# Substitutions in a nanobody against a YdhG-like protein

The target was a YdhG-like domain-containing protein from Flavobacteriaceae: MKNKEKIDAYYAKEQPFKEGIGILRKLALKTPLTETFKWGSPVYTIDNKNVLGILAFKNHFSIWFFQGVFLSDPIKVLVNAQEGKTKAMRHWKFNSINEIDEETVLNYFQEAISNQKKGKVYLPKKEKITTLPPLLNDAMEKNAELKHNYNQLPPYKQREYHEYIGGAKQEKTKRTRLDKCIPLILKGKGLHDRFRNKS

The starting nanobody was: QVQLQESGGGSVQAGGSLRLSCVASGSTSNLLSMDWYRQAPGKQRELVAGILGEFMKEYGDFVKGRFTISRDNAKNTVYLQMDSLKPEDTAVYYCAADDVGADPNEIAYWGHGTQVTVSS

Predicted starting complex, target first:
Amino acid sequence: MKNKEKIDAYYAKEQPFKEGIGILRKLALKTPLTETFKWGSPVYTIDNKNVLGILAFKNHFSIWFFQGVFLSDPIKVLVNAQEGKTKAMRHWKFNSINEIDEETVLNYFQEAISNQKKGKVYLPKKEKITTLPPLLNDAMEKNAELKHNYNQLPPYKQREYHEYIGGAKQEKTKRTRLDKCIPLILKGKGLHDRFRNKS
Amino acid sequence: QVQLQESGGGSVQAGGSLRLSCVASGSTSNLLSMDWYRQAPGKQRELVAGILGEFMKEYGDFVKGRFTISRDNAKNTVYLQMDSLKPEDTAVYYCAADDVGADPNEIAYWGHGTQVTVSS
């Protein structure tokens, strides 16, 4: 598995603070977090949402909390990842393994997981319906041609269908909208193609 | 409400170079990740390069050191320098951005794409 190989290689390679990040990994593995690899580093998820990352640098190592702004931070170790430019991401910097208090780190991990599960998170902009509607997903599982043509659409056209179907409040309306979308998807078209420039 | 606009695509001979740009506009103060994806006809969309924050970078295995991602947060712009281009790099290249570092299946914003064609 490529992700598992990349993760194991990251922790095994000769780099500063190899032992320190190894300790943090052991702590993360004591939690329900799932280990993955993104942006050149180990990233830990719950319910397919990014919760934290573990990184080693030349002169320190760190935990990055994707929703760190919502952590209580009782020992005041979290700082903004990009000089106040991020709404939610915070990092905890370690200069040596002696700074790791395992109980405190585990408490931060468990709070971050709880916040994610409770939806105590910074949300995307309010008008976006980007989630694949269950009815469309079900239709694609039953129709391989539909699934294939859907997957070949540019992402912005896929989003048009998600917004149209998912934007309905009633299940009957969602089904009616899905039925209108299927022929268009099978033709490789977006929902709004007739209003687009053809050149 | 974020719009992404790619530019810099076009046709080039094998071995050549192109520089793609993606400018984010609208409510851009919270964009955490900016990425490049590509999709050739009949193929799955695949990550080319991604950048989280200012310095955490990732490249698809097929890049093999030929491409470089960079970001100018003051201009809300991400760049992809593509060197030593091969015909198999022919694809539509999409800019993607997200404000929480989401899973690729839940990326909040996508551009319309720019065509790159590499002839032999």

The site combined a hydrophobic patch (the target's Trp39, Leu55, Trp64, Phe66 and Met89), a polar stretch around Lys49 and Asn50, and a helix bearing Pro155 and Tyr156. The nanobody's CDR1 and CDR2 loops covered the patch, CDR3 reached the polar stretch, and the framework met the helix.

All structures and outcomes here were computed, not measured, and real binding may differ. Numbering is sequential along each chain, not by an antibody scheme. Substituted residues are the nanobody's, and their contact partners are the target's. Each variant was made from, and compared with, the baseline, the best design up to that point.

## Proline 104 to serine

Pro104 in CDR3 had no steady contact with the target. With serine, predicted affinity rose, and this variant became the baseline. Ser104 hydrogen-bonded to Asn50 and, through its backbone, to Lys38 and the backbone of Asn48. Serine offers a hydroxyl and a backbone NH that proline lacks, which probably suited this polar stretch.

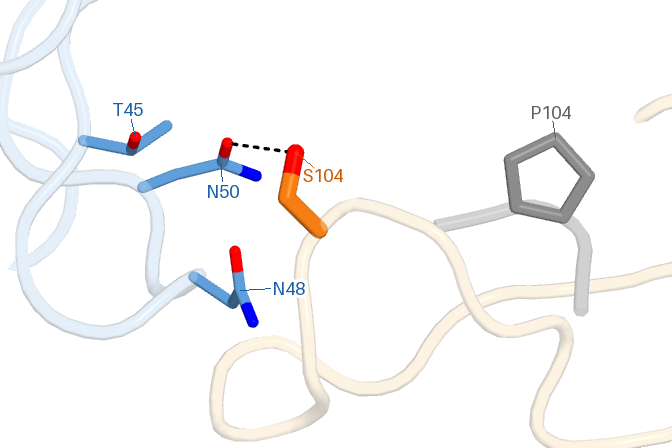
Proline 104 to serine near the target's Thr45, Asn48 and Asn50, with the old binder laid onto the new pose, the old side chain gray, the new one orange and target residues blue. Dashes in these pictures mark polar contacts in a single prediction; the text follows the consensus of the predictions, so the two can differ.

## Leucine 52 to phenylalanine, alanine 102 to glycine

Leu52 in CDR2 packed against Trp39, Phe66 and Met89, while Ala102 in CDR3 only grazed Lys49 and Pro124. Predicted binding was greatly reduced. The model found no reliable pose, so neither added bulk nor a looser CDR3 could be singled out.

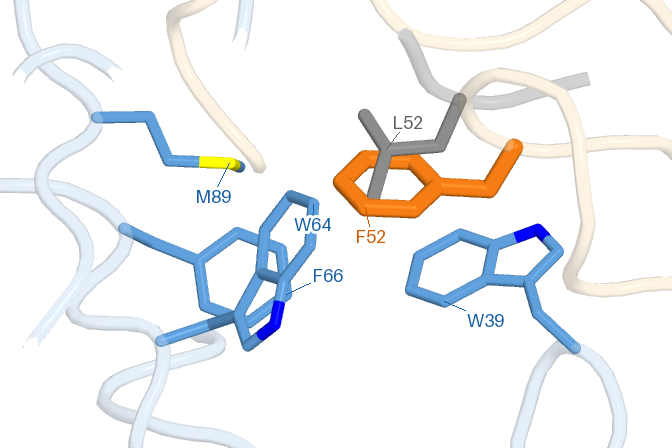
Leucine 52 to phenylalanine, with the target's Trp39, Trp64, Phe66 and Met89.

## Serine 33 to alanine, lysine 57 to phenylalanine

Ser33 in CDR1 rested on Trp39, and Lys57 in CDR2 brushed Trp39 and Gly40. Predicted affinity fell sharply. Both new residues kept those contacts, but the nanobody's Leu32 lost Phe66, and its Ser104 exchanged a bond to Asn50 for one to Asn48. This variant alone could not apportion the loss.

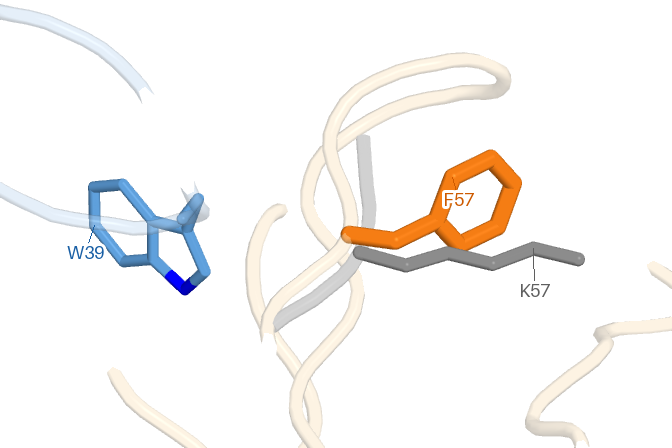
Lysine 57 to phenylalanine beside the target's Trp39.

## Asparagine 30 to phenylalanine, leucine 52 to phenylalanine

Asn30 in CDR1 lightly touched Lys87, and Leu52 sat against Trp39, Phe66 and Met89. The pair caused a large fall in predicted affinity. Two added rings may have crowded the interface, though there was no dependable pose to inspect.

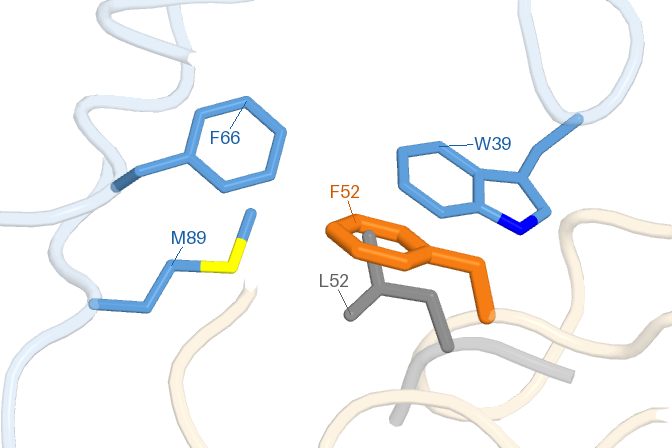
Leucine 52 to phenylalanine among the target's Trp39, Phe66 and Met89.

## Asparagine 30 to tyrosine, glycine 101 to lysine

Asn30 had only its light contact with Lys87, whereas Gly101 in CDR3 made a backbone hydrogen bond to Lys49. Predicted binding was much reduced, and the pose became uncertain. A new lysine near the target's lysines could be repelled, but the tyrosine might equally have been responsible.

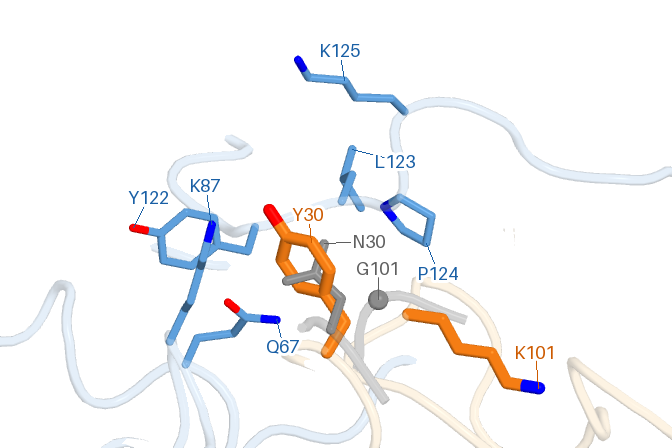
Glycine 101 to lysine and asparagine 30 to tyrosine, with the target's Gln67, Lys87 and Tyr122 through Lys125.

## Leucine 52 to phenylalanine

Here Leu52, the partner of Trp39, Phe66 and Met89, was changed alone. Predicted affinity fell. Phe52 kept Trp39 and Met89 but traded Phe66 for Trp64, suggesting that leucine's shape fitted the patch better. The fall was smaller than in the earlier pairs, so the accompanying substitutions had probably added to those losses.

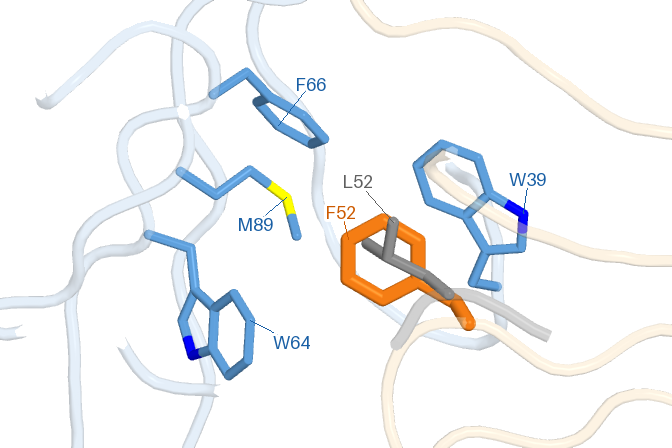
Leucine 52 to phenylalanine, with Trp39, Trp64, Phe66 and Met89 of the target.

## Glutamate 54 to proline

Glu54 in CDR2 made no lasting target contact. With proline, predicted affinity fell steeply, and no trustworthy pose emerged. Proline restricts the backbone and may have distorted the loop carrying the nanobody's Leu52 and Met56.

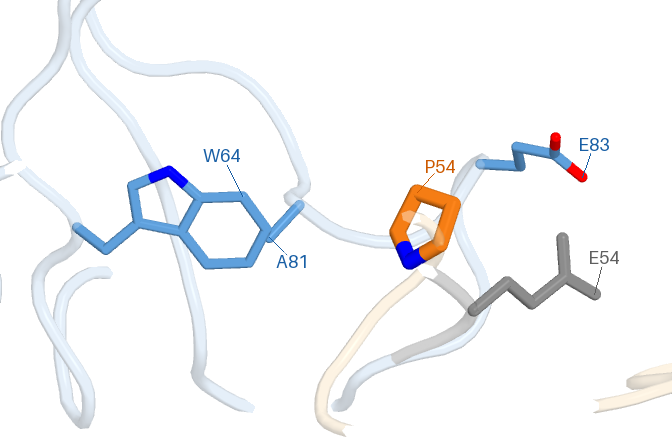
Glutamate 54 to proline near the target's Trp64, Ala81 and Glu83.

## Lysine 57 to tryptophan

Lys57 only skimmed Trp39 and Gly40. Tryptophan greatly reduced predicted binding. Its ring made no closer contact, and the nanobody's Ser29 lost Lys87 while its Val100 gained Tyr122 and Pro124. These shifts did not clearly explain the loss, but both variants with an aromatic at 57 had fared poorly.

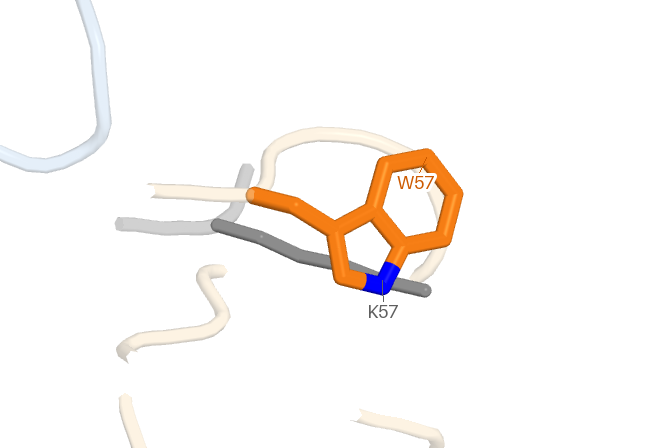
Lysine 57 to tryptophan, with no target residue near enough to draw.

## Leucine 52 to phenylalanine, glycine 53 to phenylalanine

Leu52 lay on Trp39, Phe66 and Met89, while neighboring Gly53 had no steady partner. Predicted binding was reduced. Phe53 packed against Trp64, Gln82, Thr86 and Met89, but Phe52 again gave up Phe66 for Trp64. The extra packing apparently did not make up for the change at 52.

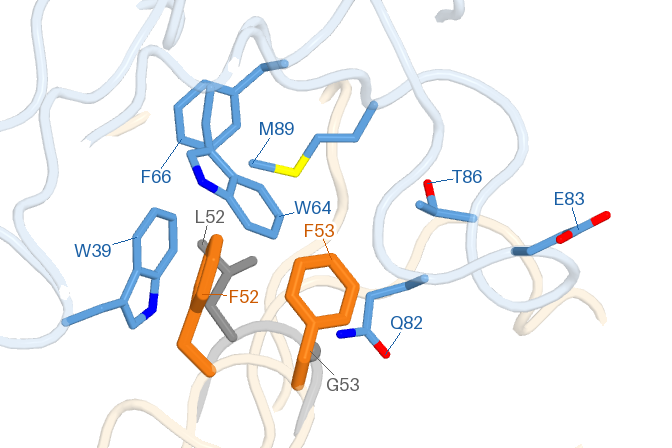
Leucine 52 and glycine 53 to phenylalanine, with the target's Trp39, Trp64, Phe66, Gln82, Glu83, Thr86 and Met89.

## Glutamate 54 to glycine

Glu54, without a steady partner, was this time stripped of its side chain. The fall in predicted affinity was large. Gly54 had no steady contact either, and CDR3 lost hydrogen bonds to the target's Lys49 and Asn50. Since both rigid proline and flexible glycine did badly, glutamate may have supported the shape of CDR2.

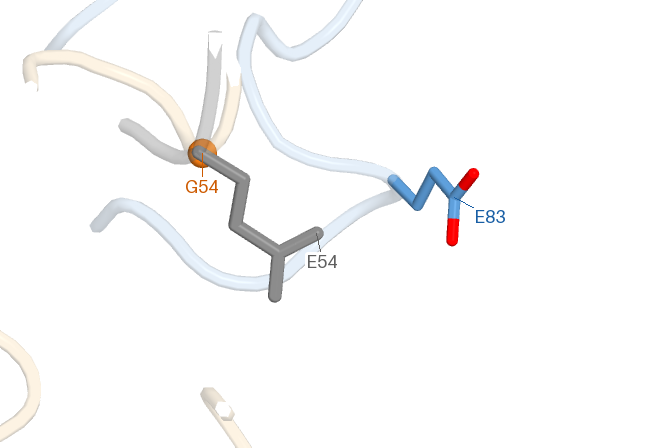
Glutamate 54 to glycine near the target's Glu83.

## Leucine 32 to isoleucine, asparagine 105 to aspartate

Leu32 in CDR1 packed against Trp39 and Phe66, and Asn105 in CDR3 had no stable contact. Predicted binding improved, and both substitutions entered the baseline. Ile32 reached Met89 as well, and Asp105 hydrogen-bonded to Asn48. Closer hydrophobic packing or an acid near a lysine-rich surface could have helped; neither was tested alone.

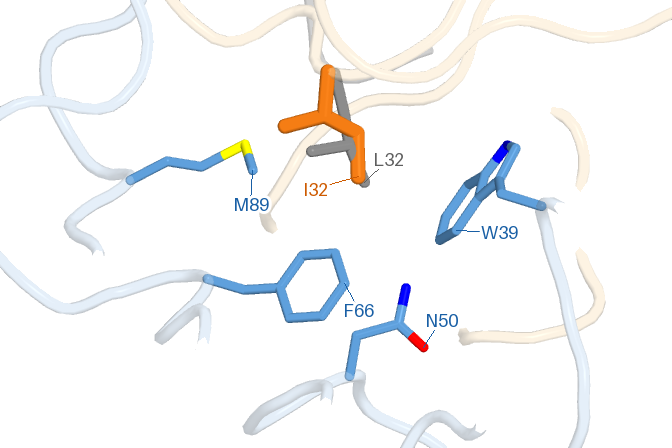
Leucine 32 to isoleucine, with the target's Trp39, Asn50, Phe66 and Met89.

## Aspartate 103 to threonine

Asp103 in CDR3 formed a salt bridge with Lys49. Threonine lowered predicted affinity. It merely packed against that lysine, and the nanobody's Ser104 lost its bond to Asn50. The negative charge had probably helped anchor the loop.

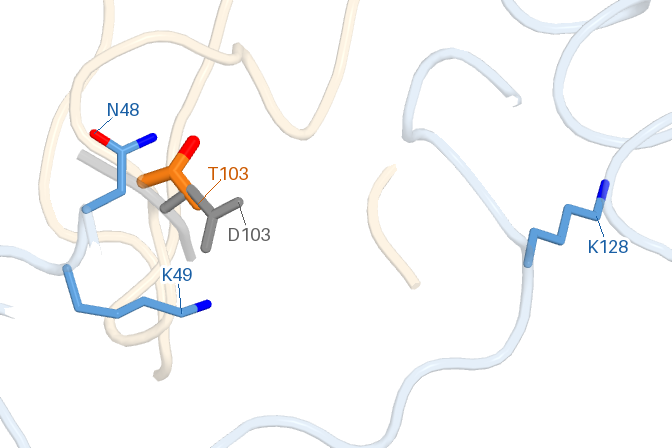
Aspartate 103 to threonine beside the target's Asn48, Lys49 and Lys128.

## Tyrosine 109 to arginine

Tyr109 in CDR3 made only glancing contact with Arg159. Predicted binding was heavily reduced by the substitution. Arg109 grazed Lys126, the nanobody's Val100 left Phe66 and Gln67, and its Glu54 came close to the target's like-charged Glu83. A positive charge near basic target residues may have shifted the pose.

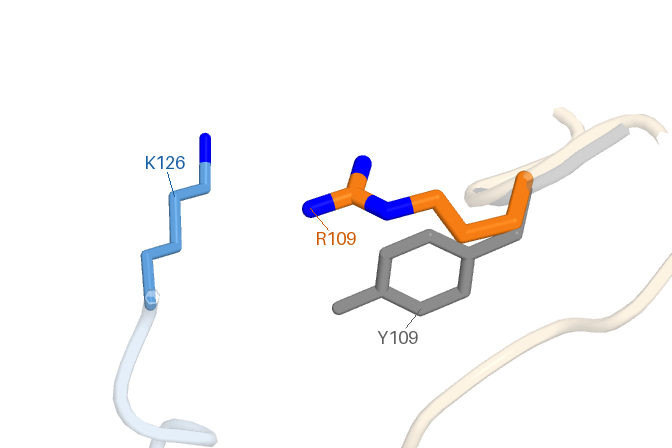
Tyrosine 109 to arginine near the target's Lys126, with the old binder laid onto the new pose.

## Threonine 28 to phenylalanine

Thr28 in CDR1 had no persistent target contact. With phenylalanine, predicted affinity dropped far below the baseline's. The ring found no partner, and contacts with the target's Gln67, Tyr122 and Gln158 were lost elsewhere. Why these changed was unclear.

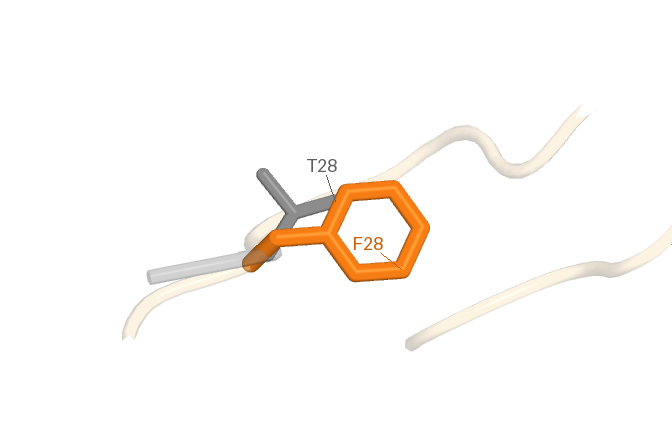
Threonine 28 to phenylalanine, with no target residue close enough to show.

## Glutamate 58 to tyrosine, serine 104 to aspartate

Glu58 in CDR2 packed on Trp39 and hydrogen-bonded to its backbone, while Ser104 bonded to Lys38, Asn48 and Asn50. Predicted affinity fell a long way. Tyr58 lay against Trp39 and Gly40 without the hydrogen bond. Asp104 kept the backbone bond to Asn48 and packed on Thr45, but lost Lys38 and Asn50. The missing bonds at either position could explain the result.

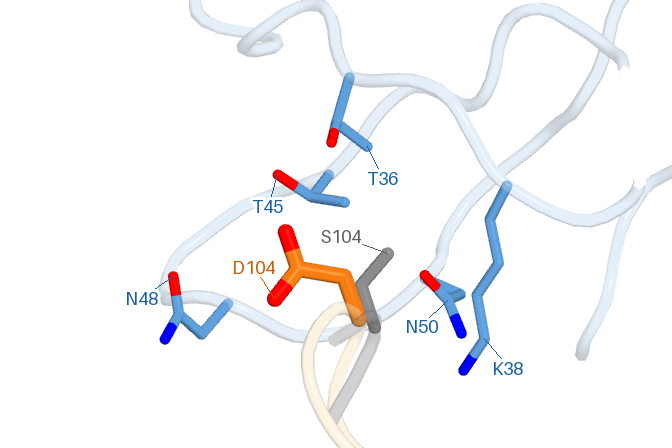
Serine 104 to aspartate, with the target's Thr36, Lys38, Thr45, Asn48 and Asn50.

## Methionine 56 to tryptophan

Met56 in CDR2 nestled against Leu55 and Trp64. Predicted binding was severely reduced, and the model could not place the nanobody with confidence. A rigid indole was probably too large for a space that suited flexible methionine.

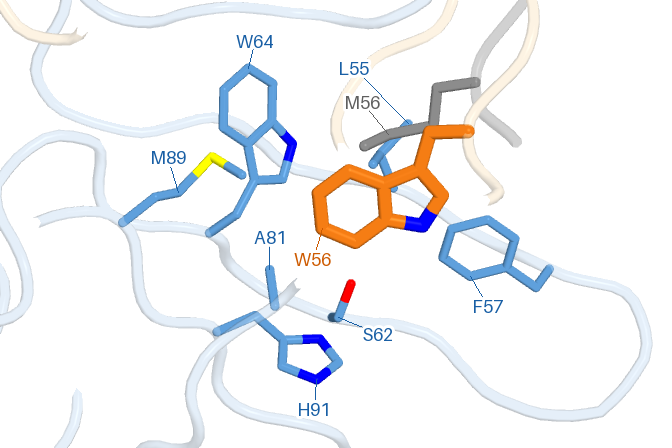
Methionine 56 to tryptophan amid the target's Leu55, Phe57, Ser62, Trp64, Ala81, Met89 and His91.

## Serine 33 to alanine

Ser33, resting on Trp39, was now changed alone. Predicted affinity rose, and the substitution was kept. Ala33 stayed on Trp39, the nanobody's Asp98 also packed there, and its Asp103 gained Asn48. A methyl group probably suited the ring better than a hydroxyl did. This pointed to Phe57 as the cause of the earlier paired loss, although the baseline had since changed.

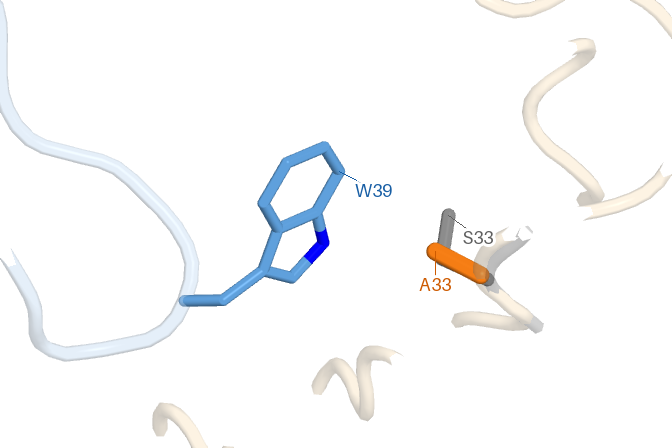
Serine 33 to alanine beside the target's Trp39.

## The final design

The best design overall was: QVQLQESGGGSVQAGGSLRLSCVASGSTSNLIAMDWYRQAPGKQRELVAGILGEFMKEYGDFVKGRFTISRDNAKNTVYLQMDSLKPEDTAVYYCAADDVGADSDEIAYWGHGTQVTVSS

It carried leucine 32 to isoleucine, serine 33 to alanine, proline 104 to serine and asparagine 105 to aspartate. Its predicted binding was greatly improved over the start, with moderate confidence in the modelled interface.

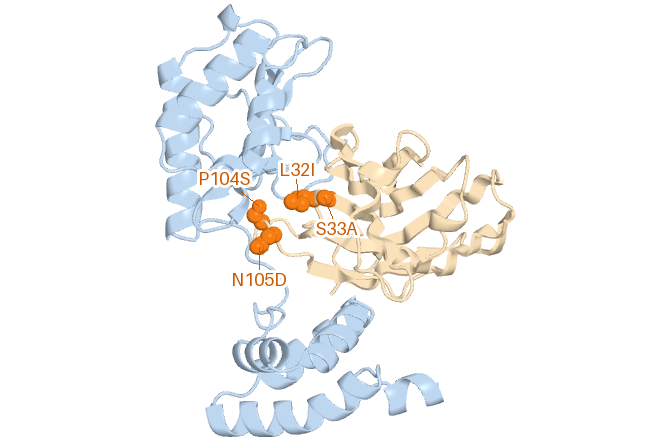
The whole final complex, with the target pale blue, the nanobody pale orange and side chains that differ from the start as orange spheres.

## What the predictions favored

On the target's hydrophobic patch, the predictions favored small to medium aliphatic side chains: Ala33 on Trp39, Leu52 on Trp39, Phe66 and Met89, and Met56 on Leu55 and Trp64. Ile32 packed there too, though it was only tested alongside Asp105.

At the polar stretch, they favored acidic and hydrogen-bonding residues in CDR3, with Asp103 pairing with the target's Lys49 and Lys128, Ser104 bonding to Lys38, Asn48 and Asn50, and Asp105 bonding to Asn48. The nanobody's Glu58 held Trp39, while its framework residues Arg45, Tyr94, Trp110 and His112, never varied, covered the helix at Pro155 and Tyr156.

The predictions argued against aromatics at nanobody positions 28, 52, 56 and 57, proline or glycine at 54, removing the charge at 103, and arginine at 109. Aromatics at 30, 53 and 58, lysine at 101, glycine at 102 and aspartate at 104 appeared only in unfavorable pairs, so the case against each was weaker.